# Nanobody side chains against a Eubacteriales ubiquitin-like domain

The target is a ubiquitin-like domain-containing protein from Eubacteriales.

Target sequence: MILVDVRIPAVDATYDFMLDENTPVEQIKMEIIEMVAKQTQSGKPENTEEFMLFSTKEKRQLQGNRTLYEAGIKDGHSLMLV

Starting nanobody, numbered sequentially rather than by an antibody scheme: QVQLQESGGGLVQAGDSLRLSCAASGRTSSIRTMGWFRQAPGKEREFVAGISKAFRATHYADFVKGRFTISRDNVKNTVYLQMNSLKPEDTAVYYCAAGYAPSPSEFAYDVDYWGQGTQVTVSS

Predicted structure:
């Protein structure tokens, strides 16, 4: 488990997440989307596959078929969901 | 690439309500935020409201003070501005706007497409 912050421009907010770094990025992305939809009471957005998860420190998009660990994401890193 | 068509403007009396609509057409798949700006005679165009496609989060200019509500229909690519308790100082041309920016607050400073505008006139 690692603690990361995720900037989510679509809701003008940043949230802290405790994530399993051995989980694939695509699943991490879906978990983040579902949590934000619950927090905002907005319902799950359409076309969730179109969201991208970025590492702001690495300035690159994370590949969905890799884990956070394989992508080099560590405790205290910042991500962005767009 | 993206066309915006406003409708719903008109002449109303102070205290009345009015609902503006804006339909987006063309290459809309990358549009992340839509919203409204207005321009009164002799003034600069100013942000009114924005709404994100994702989660439908909203951002309003301070002068709105709860009188206006932005909403959107993602299936129709249409955004609405419900304007209540209208005042003569709300008289302006209202422009629909769209952009690639995903943040509704940053959209106020990052518009990619503009509509032609619809006149709203509020008489006292």
């Amino acid at each position: 488990m690692i603690l990361v912050d995720v900037r989510i421009p679509a809701v003008d907010a940043t949230y802290d997440f405790m994530l399993d770094e051995n989980t694939p990025v695509e699943q991490i992305k879906m978990e983040i989307i579902e949590m934000v939809a619950k927090q905002t009471q907005s319902g799950k957005p359409e076309n969730t596959e179109e969201f991208m998860l970025f590492s702001t420190k690495e300035k690159r998009q994370l590949q969905g078929n890799r884990t956070l660990y394989e992508a080099g994401i560590k405790d205290g890193h910042s991500l962005m969901l767009v | 690439q993206v066309q915006l068509q406003e409708s719903g403007g008109g002449l109303v009396q102070a205290g009345d309500s009015l609902r503006l609509s804006c339909a987006a057409s063309g290459r809309t798949s990358s549009i992340r935020t839509m919203g409204w700006f207005r321009q009164a005679p002799g003034k600069e165009r100013e942000f009114v409201a924005g709404i994100s496609k994702a989660f439908r989060a909203t951002h309003y200019a301070d002068f709105v003070k709860g009188r206006f509500t932005i909403s959107r229909d993602n299936v129709k690519n249409t955004v609405y501005l419900q304007m209540n308790s209208l005042k003569p100082e709300d008289t302006a041309v209202y422009y629909c706007a769209a952009g690639y920016a995903p943040s509704p607050s940053e959209f106020a400073y990052d518009v990619d497409y503009w509509g032609q505008g619809t006149q709203v006139t509020v008489s006292s």

All structures and binding effects here come from computation, and none has been measured.

## CDR2 at the target's helix

Round 1 is Phe55Tyr, and it is predicted to lower affinity sharply. The binder's Phe55 rests against target Val11, Ile33, Val36, Ala37, Pro45 and Phe51, while the tyrosine variant cannot be placed reliably. Tyrosine adds only a hydroxyl, which probably lacks room or a hydrogen-bond partner in this greasy pocket. The starting sequence remains the working design.

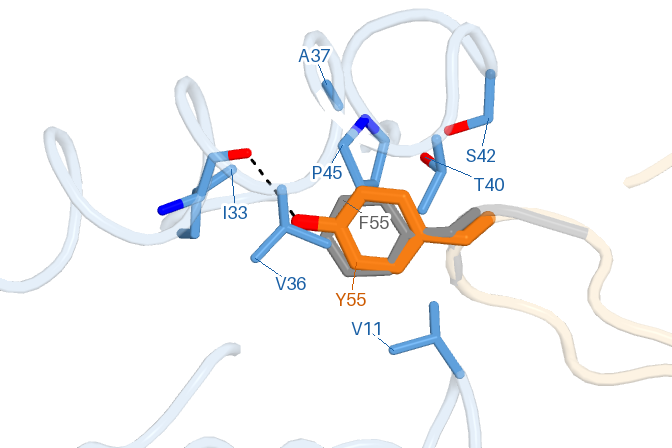
Phe55Tyr near target Val11, Ile33, Val36 and Ala37, with the old side chain gray, the new one orange and target residues blue. The close-ups each come from a single predicted structure, whose polar contacts are dashed; only those that persist from model to model count as bonds in the text.

## CDR3 beside target Pro9 and Asp12

Round 2 tries Ser103Glu, and next to the working design it is expected to bind about equally well. The binder's serine touches target Pro9 and hydrogen-bonds to Asp12. Glutamate keeps Pro9 and forms a salt bridge with target Arg7, but sits near the negative Asp12, so attraction and repulsion may cancel. Elsewhere, binder Arg32 gains contacts with target Glu50, Met52 and Val82, while binder Ser52 loses its hold on target Ala10 and binder Phe55 leaves target Pro45. The swap is not kept.

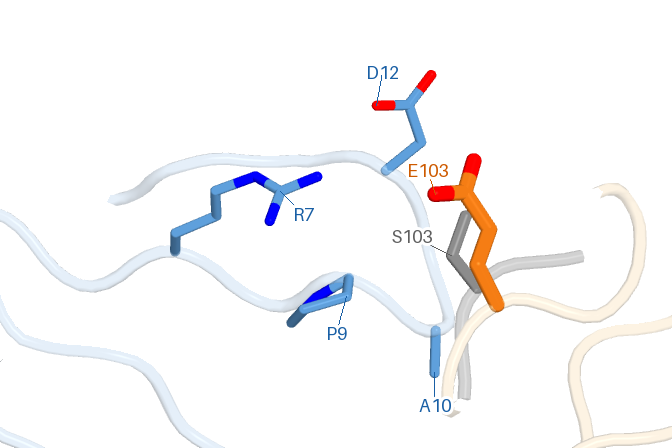
Ser103Glu with target Arg7, Pro9, Ala10 and Asp12.

Round 3 sets Pro104His against the working design: predicted binding is much weaker. The binder's proline lies against target Ala10 and Asp12, and with histidine no dependable complex emerges. Proline restricts the backbone, so the swap may loosen the loop as well as add polar bulk.

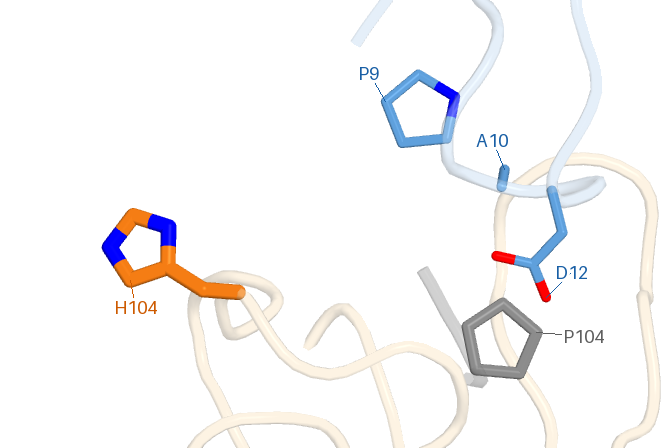
Pro104His laid onto the earlier pose, with target Pro9, Ala10 and Asp12.

Round 4, Pro104Arg, is computed to be strongly affinity-lowering. There is no trustworthy pose to compare with proline's contacts at target Ala10 and Asp12. Taken with histidine, the result suggests that large polar side chains fit poorly here.

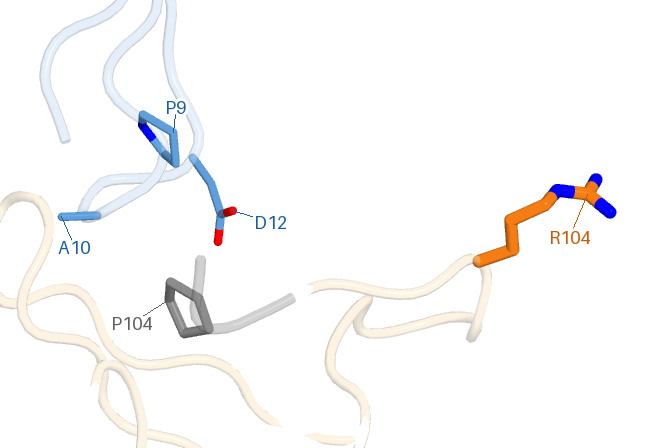
Pro104Arg laid onto the earlier pose, with target Pro9, Ala10 and Asp12.

Round 5 brings Ser103Lys, which is modelled to bind far worse than the working design. You might expect lysine to pair with target Asp12, the serine's hydrogen-bond partner, but the variant finds no convincing placement. Its length, or repulsion from target Arg7, could be responsible.

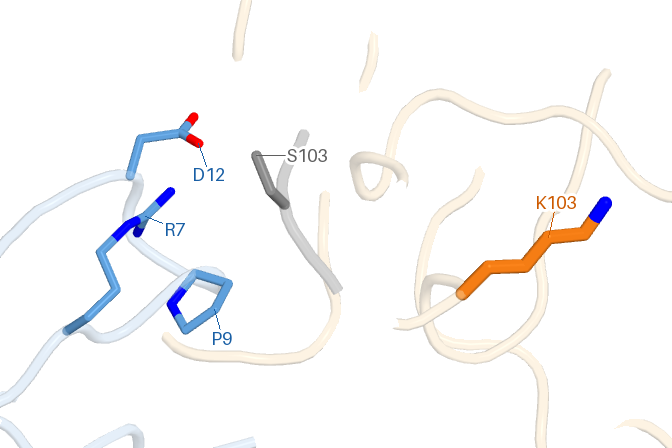
Ser103Lys laid onto the earlier pose, with target Arg7, Pro9 and Asp12.

Round 6 is Ser105Arg versus the working design: the variant is predicted to bind tighter. The binder's serine hydrogen-bonds to target Asp12 through both backbone and side chain, whereas arginine only grazes it. Binder Arg32 gains hydrogen bonds to the backbone of target Glu50 and Val82 and leans on Met52. Binder Ser52 loses its hydrogen bond and packing with target Ala10, and binder Phe55 leaves target Pro45.

The same shifts brought no gain in round 2, so the contacts don't really explain this one. Ser105Arg is carried forward.

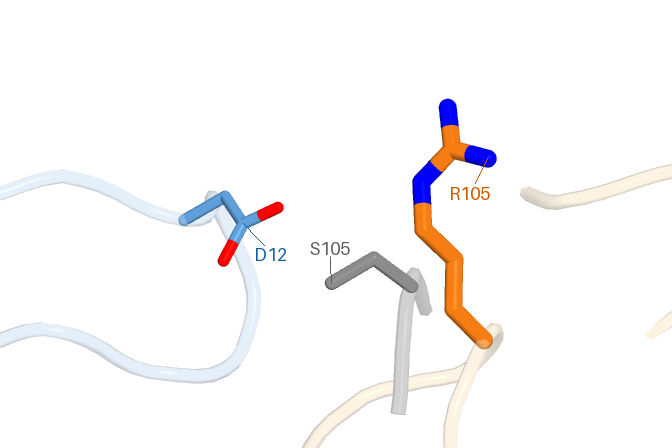
Ser105Arg beside target Asp12.

## CDR2 and its neighbouring loops

Round 7 adds Ser52Thr, and the prediction is a large loss of affinity. Binder Ser52 now only brushes target Ala10, and the threonine variant has no well-defined binding mode. The extra methyl might disturb the loop as it sits in this particular design, though so faint a contact offers little evidence.

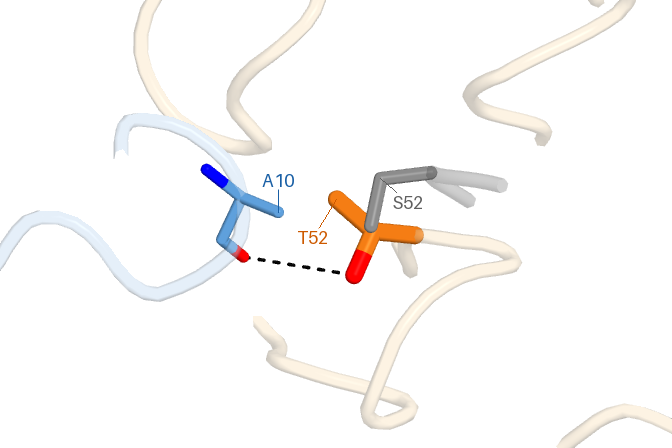
Ser52Thr beside target Ala10.

Round 8 repeats Phe55Tyr with Arg105 in the binder, and it is expected to bind far worse than the working design. The phenylalanine is surrounded here by target Ile8, Val11, Ile33, Val36, Ala37, Phe51 and Leu81. Tyrosine again leaves the pose uncertain, consistent with a hydroxyl being unwelcome among nonpolar side chains.

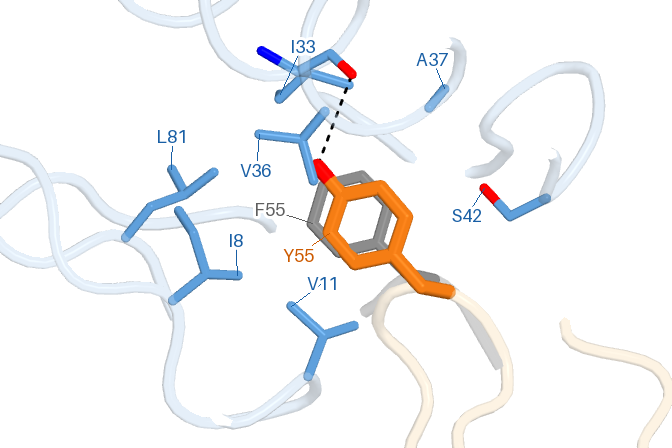
Phe55Tyr among target Ile8, Val11, Ile33, Val36, Ala37 and Leu81.

Round 9 compares Ser52Met/Phe55Asn with the working design: modelled binding is much weaker. No reliable complex replaces the serine's light touch on target Ala10 and the ring's fit in the pocket. Putting a small polar amide in that pocket is a plausible cause, but neither swap is tested alone.

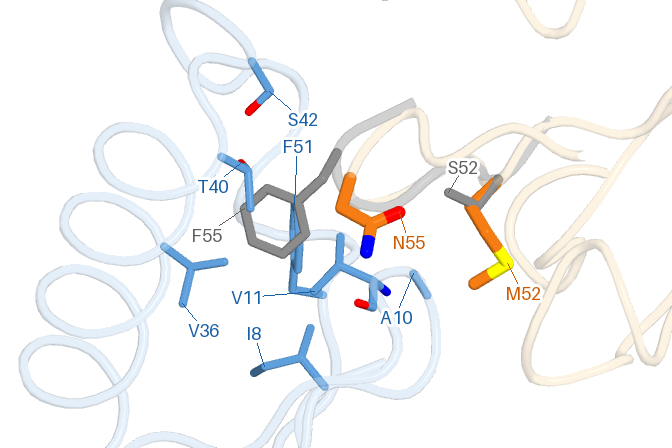
Ser52Met/Phe55Asn laid onto the earlier pose, near target Ile8, Ala10, Val11, Val36 and Phe51.

Round 10, Ser103Arg, is predicted to cut affinity steeply. The binder's serine by now only skims target Pro9 and Ala10, yet with arginine the placement becomes unreliable. As with lysine, the trouble is probably the long, positive side chain, since there is little contact to lose.

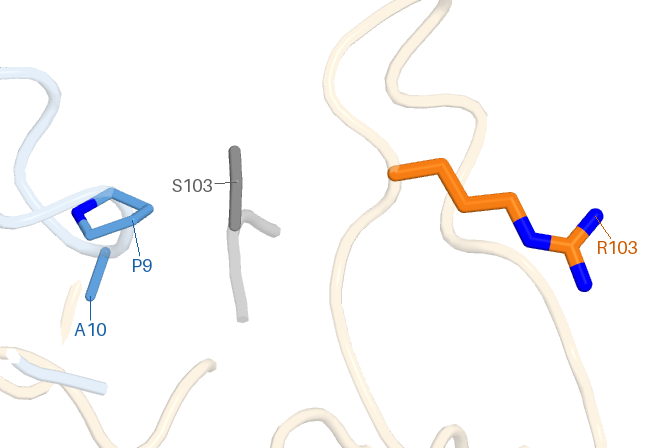
Ser103Arg laid onto the earlier pose, with target Pro9 and Ala10.

Round 11 is Arg32Phe/Phe55Leu, and next to the working design it is computed to bind far worse. Binder Arg32, in CDR1, hydrogen-bonds to the backbone of target Glu50 and Val82 and rests against Met52 and Val82. A phenylalanine side chain cannot donate those bonds, and leucine puts less into the hydrophobic pocket. The variant gives no credible pose, and either swap could contribute.

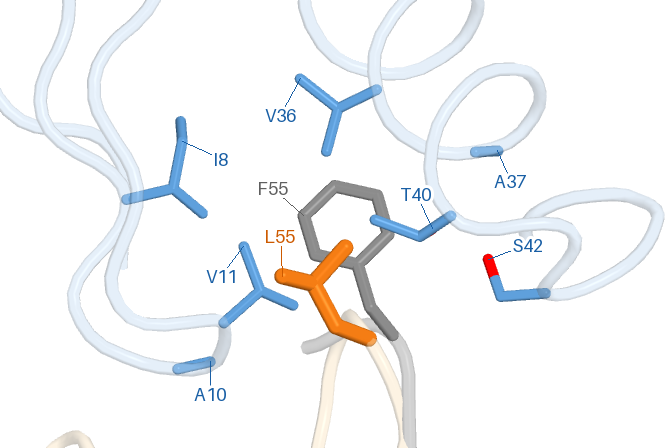
The Phe55Leu swap of this pair laid onto the earlier pose, near target Ile8, Val11, Val36 and Ala37.

Round 12 takes Phe55Leu alone versus the working design: predicted binding is much weaker. Again the complex is poorly defined, so this swap is damaging even without Arg32Phe. Being hydrophobic is apparently not enough, and leucine probably cannot span the target pocket from Ile8 to Ala37 as the flat ring does.

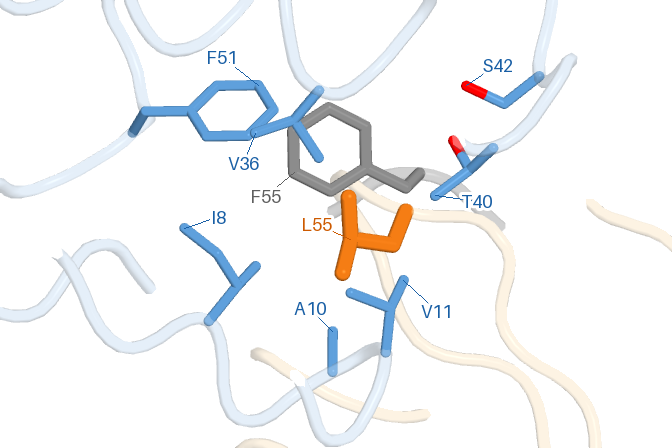
Phe55Leu laid onto the earlier pose, near target Ile8, Val11, Val36 and Phe51.

## Around target Phe51 and Ala10

Round 13 is Ala54Leu, which is predicted to enhance affinity. The binder's alanine touches only target Phe51, while leucine also reaches Leu81, probably burying more nonpolar surface.

Its neighbours adjust too. Binder Arg32 and Lys53 gain contact with target Phe51 as binder Phe55 leaves it. Lys53 also meets target Glu50, and Arg32 gives up target Met52 and its hydrogen bond to Val82. Ala54Leu joins Ser105Arg in the working design.

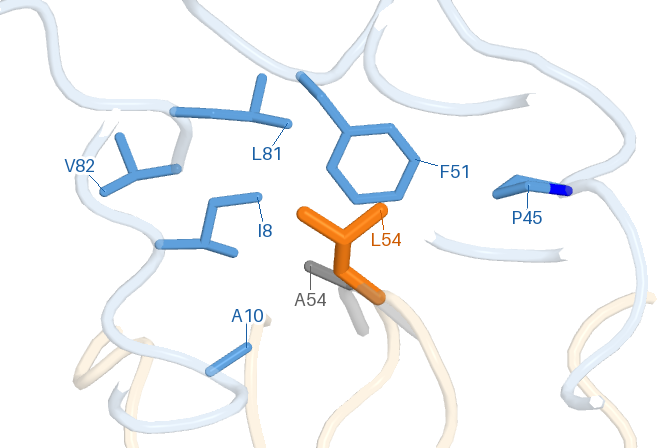
Ala54Leu near target Phe51, Leu81 and Val82.

Round 14 tries Ser52Thr/Pro104Leu, and it is modelled to bind better than the working design. Binder Thr52 settles against target Ala10, which serine hardly reached. Binder Leu104 loses proline's contact with Ala10 and has no lasting partner of its own, but nearby binder Pro102 gains a backbone-to-backbone hydrogen bond with that alanine. Binder Arg56 forms a salt bridge with target Glu46 as binder Val75 leaves it, and binder Ser29 replaces Lys53 in packing against target Glu50.

Ser52Thr alone was predicted to be very damaging in round 7, so context matters. Removing the proline may let the loops resettle, but Leu54 has also arrived since then, and neither new swap can take sole credit. Both are carried forward.

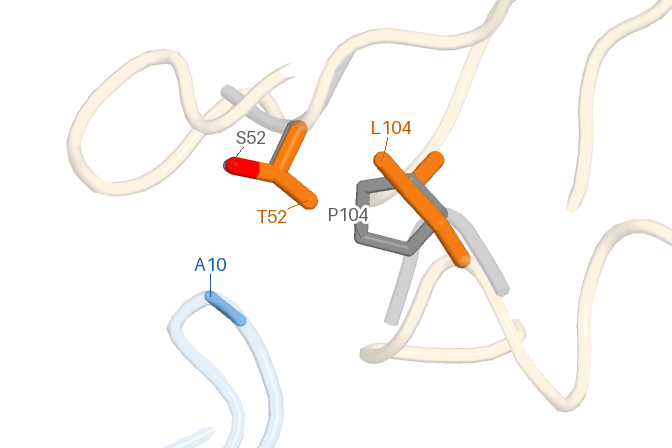
Ser52Thr/Pro104Leu with target Ala10.

Round 15 puts Phe55Trp against the working design: expected binding is much weaker. The binder's phenylalanine fits among target Ile8, Val11, Ile33, Val36 and Ala37, whereas the tryptophan variant cannot be positioned with confidence. The larger indole probably overfills a pocket that seems selective for shape as well as polarity.

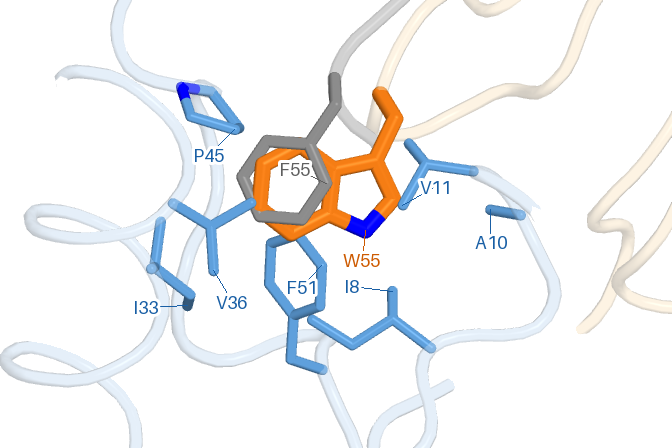
Phe55Trp among target Ile8, Val11, Ile33, Val36 and Phe51.

Round 16, Leu54Phe, is computed to lower affinity, though less drastically. The ring keeps target Phe51 but trades Leu81 for Glu50 and Val82. Binder Lys53, Phe55 and Asn74 gain contacts with target Asn47, Phe51 and Glu46, respectively. However, binder Arg32 stops packing against target Phe51 and Val82, and binder Ser29 loses target Glu50. The ring may be crowding CDR1 off its patch, and leucine stays.

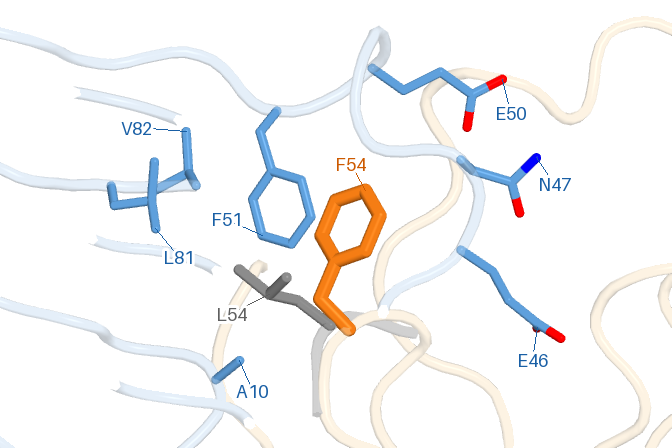
Leu54Phe near target Glu50, Phe51, Leu81 and Val82.

## The CDR3 and CDR1 arginines

Round 17 is Arg105Phe, and next to the working design it is predicted to bind far worse. By this stage binder Arg105 forms a salt bridge with target Asp12, despite lying near the positive target Arg7. The phenylalanine variant has no settled pose. Serine and arginine can both give Asp12 a polar partner, and the ring's inability to do so is a likely cause.

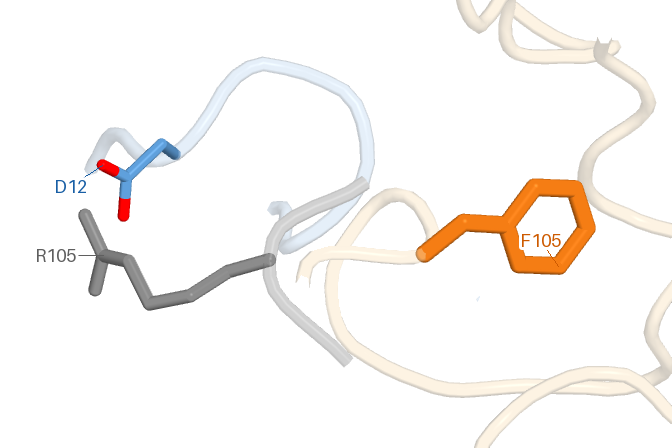
Arg105Phe laid onto the earlier pose, beside target Asp12.

Round 18 is Arg32Met versus the working design: modelled binding is much weaker. The binder's arginine hydrogen-bonds to the backbone of target Glu50 and lies against Phe51 and Val82, while methionine scarcely reaches Val82. Binder Leu54 picks up that valine, but binder Ser29, Lys53 and Pro102 lose contacts with target Glu50, Phe51 and Ala10, respectively. Methionine lacks arginine's hydrogen-bonding tip, which may help hold the wider interface in place. The swap is dropped.

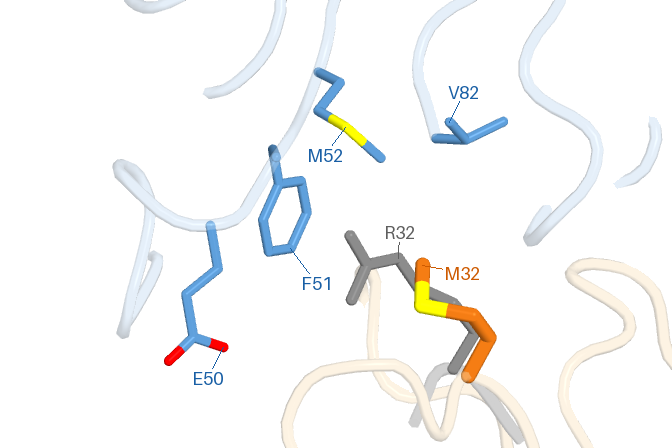
Arg32Met with target Glu50, Phe51, Met52 and Val82.

## The whole interface

The best design overall is the one from round 14, Ser52Thr/Ala54Leu/Pro104Leu/Ser105Arg. It is predicted to bind far better than the starting nanobody, and its interface is modelled with confidence.

Final sequence: QVQLQESGGGLVQAGDSLRLSCAASGRTSSIRTMGWFRQAPGKEREFVAGITKLFRATHYADFVKGRFTISRDNVKNTVYLQMNSLKPEDTAVYYCAAGYAPSLREFAYDVDYWGQGTQVTVSS

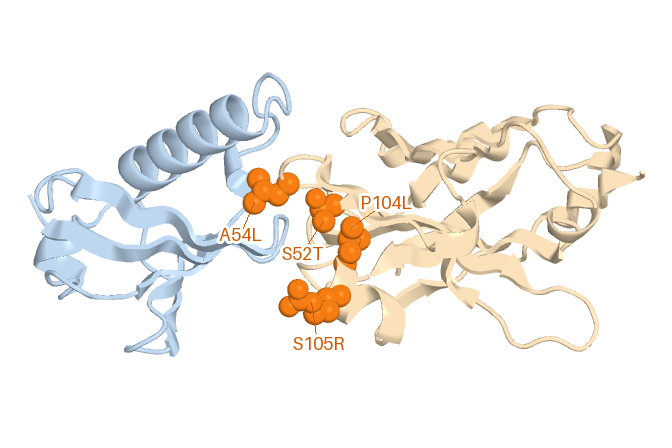
The final complex, with the target pale blue, the binder pale orange and the side chains that differ from the start as orange spheres.

The predictions favor a hydrophobic centre supplied by CDR2. Binder position 55 wants phenylalanine against target Ile8, Val11, Ile33, Val36 and Ala37, and even tyrosine, leucine and tryptophan fare badly. At binder position 54, leucine reaches target Phe51 and Leu81 and does better than either alanine or phenylalanine.

Around that centre, they favor polar anchors: binder Arg32 at the backbone of target Glu50, and binder Arg105 at target Asp12. Binder Lys53 and Arg56 add salt bridges to target Glu50 and Glu46, and binder Pro102 bonds to the backbone of target Ala10, though these positions were never varied. Binder Thr52 and Leu104 are supported only as a pair, with Leu54 and Arg105 present.

On the binder, the predictions argue against nonpolar replacements for Arg32 or Arg105, lysine or arginine at 103, and histidine or arginine at 104. Serine is sufficient at 103, where glutamate is tolerated but brings no predicted gain.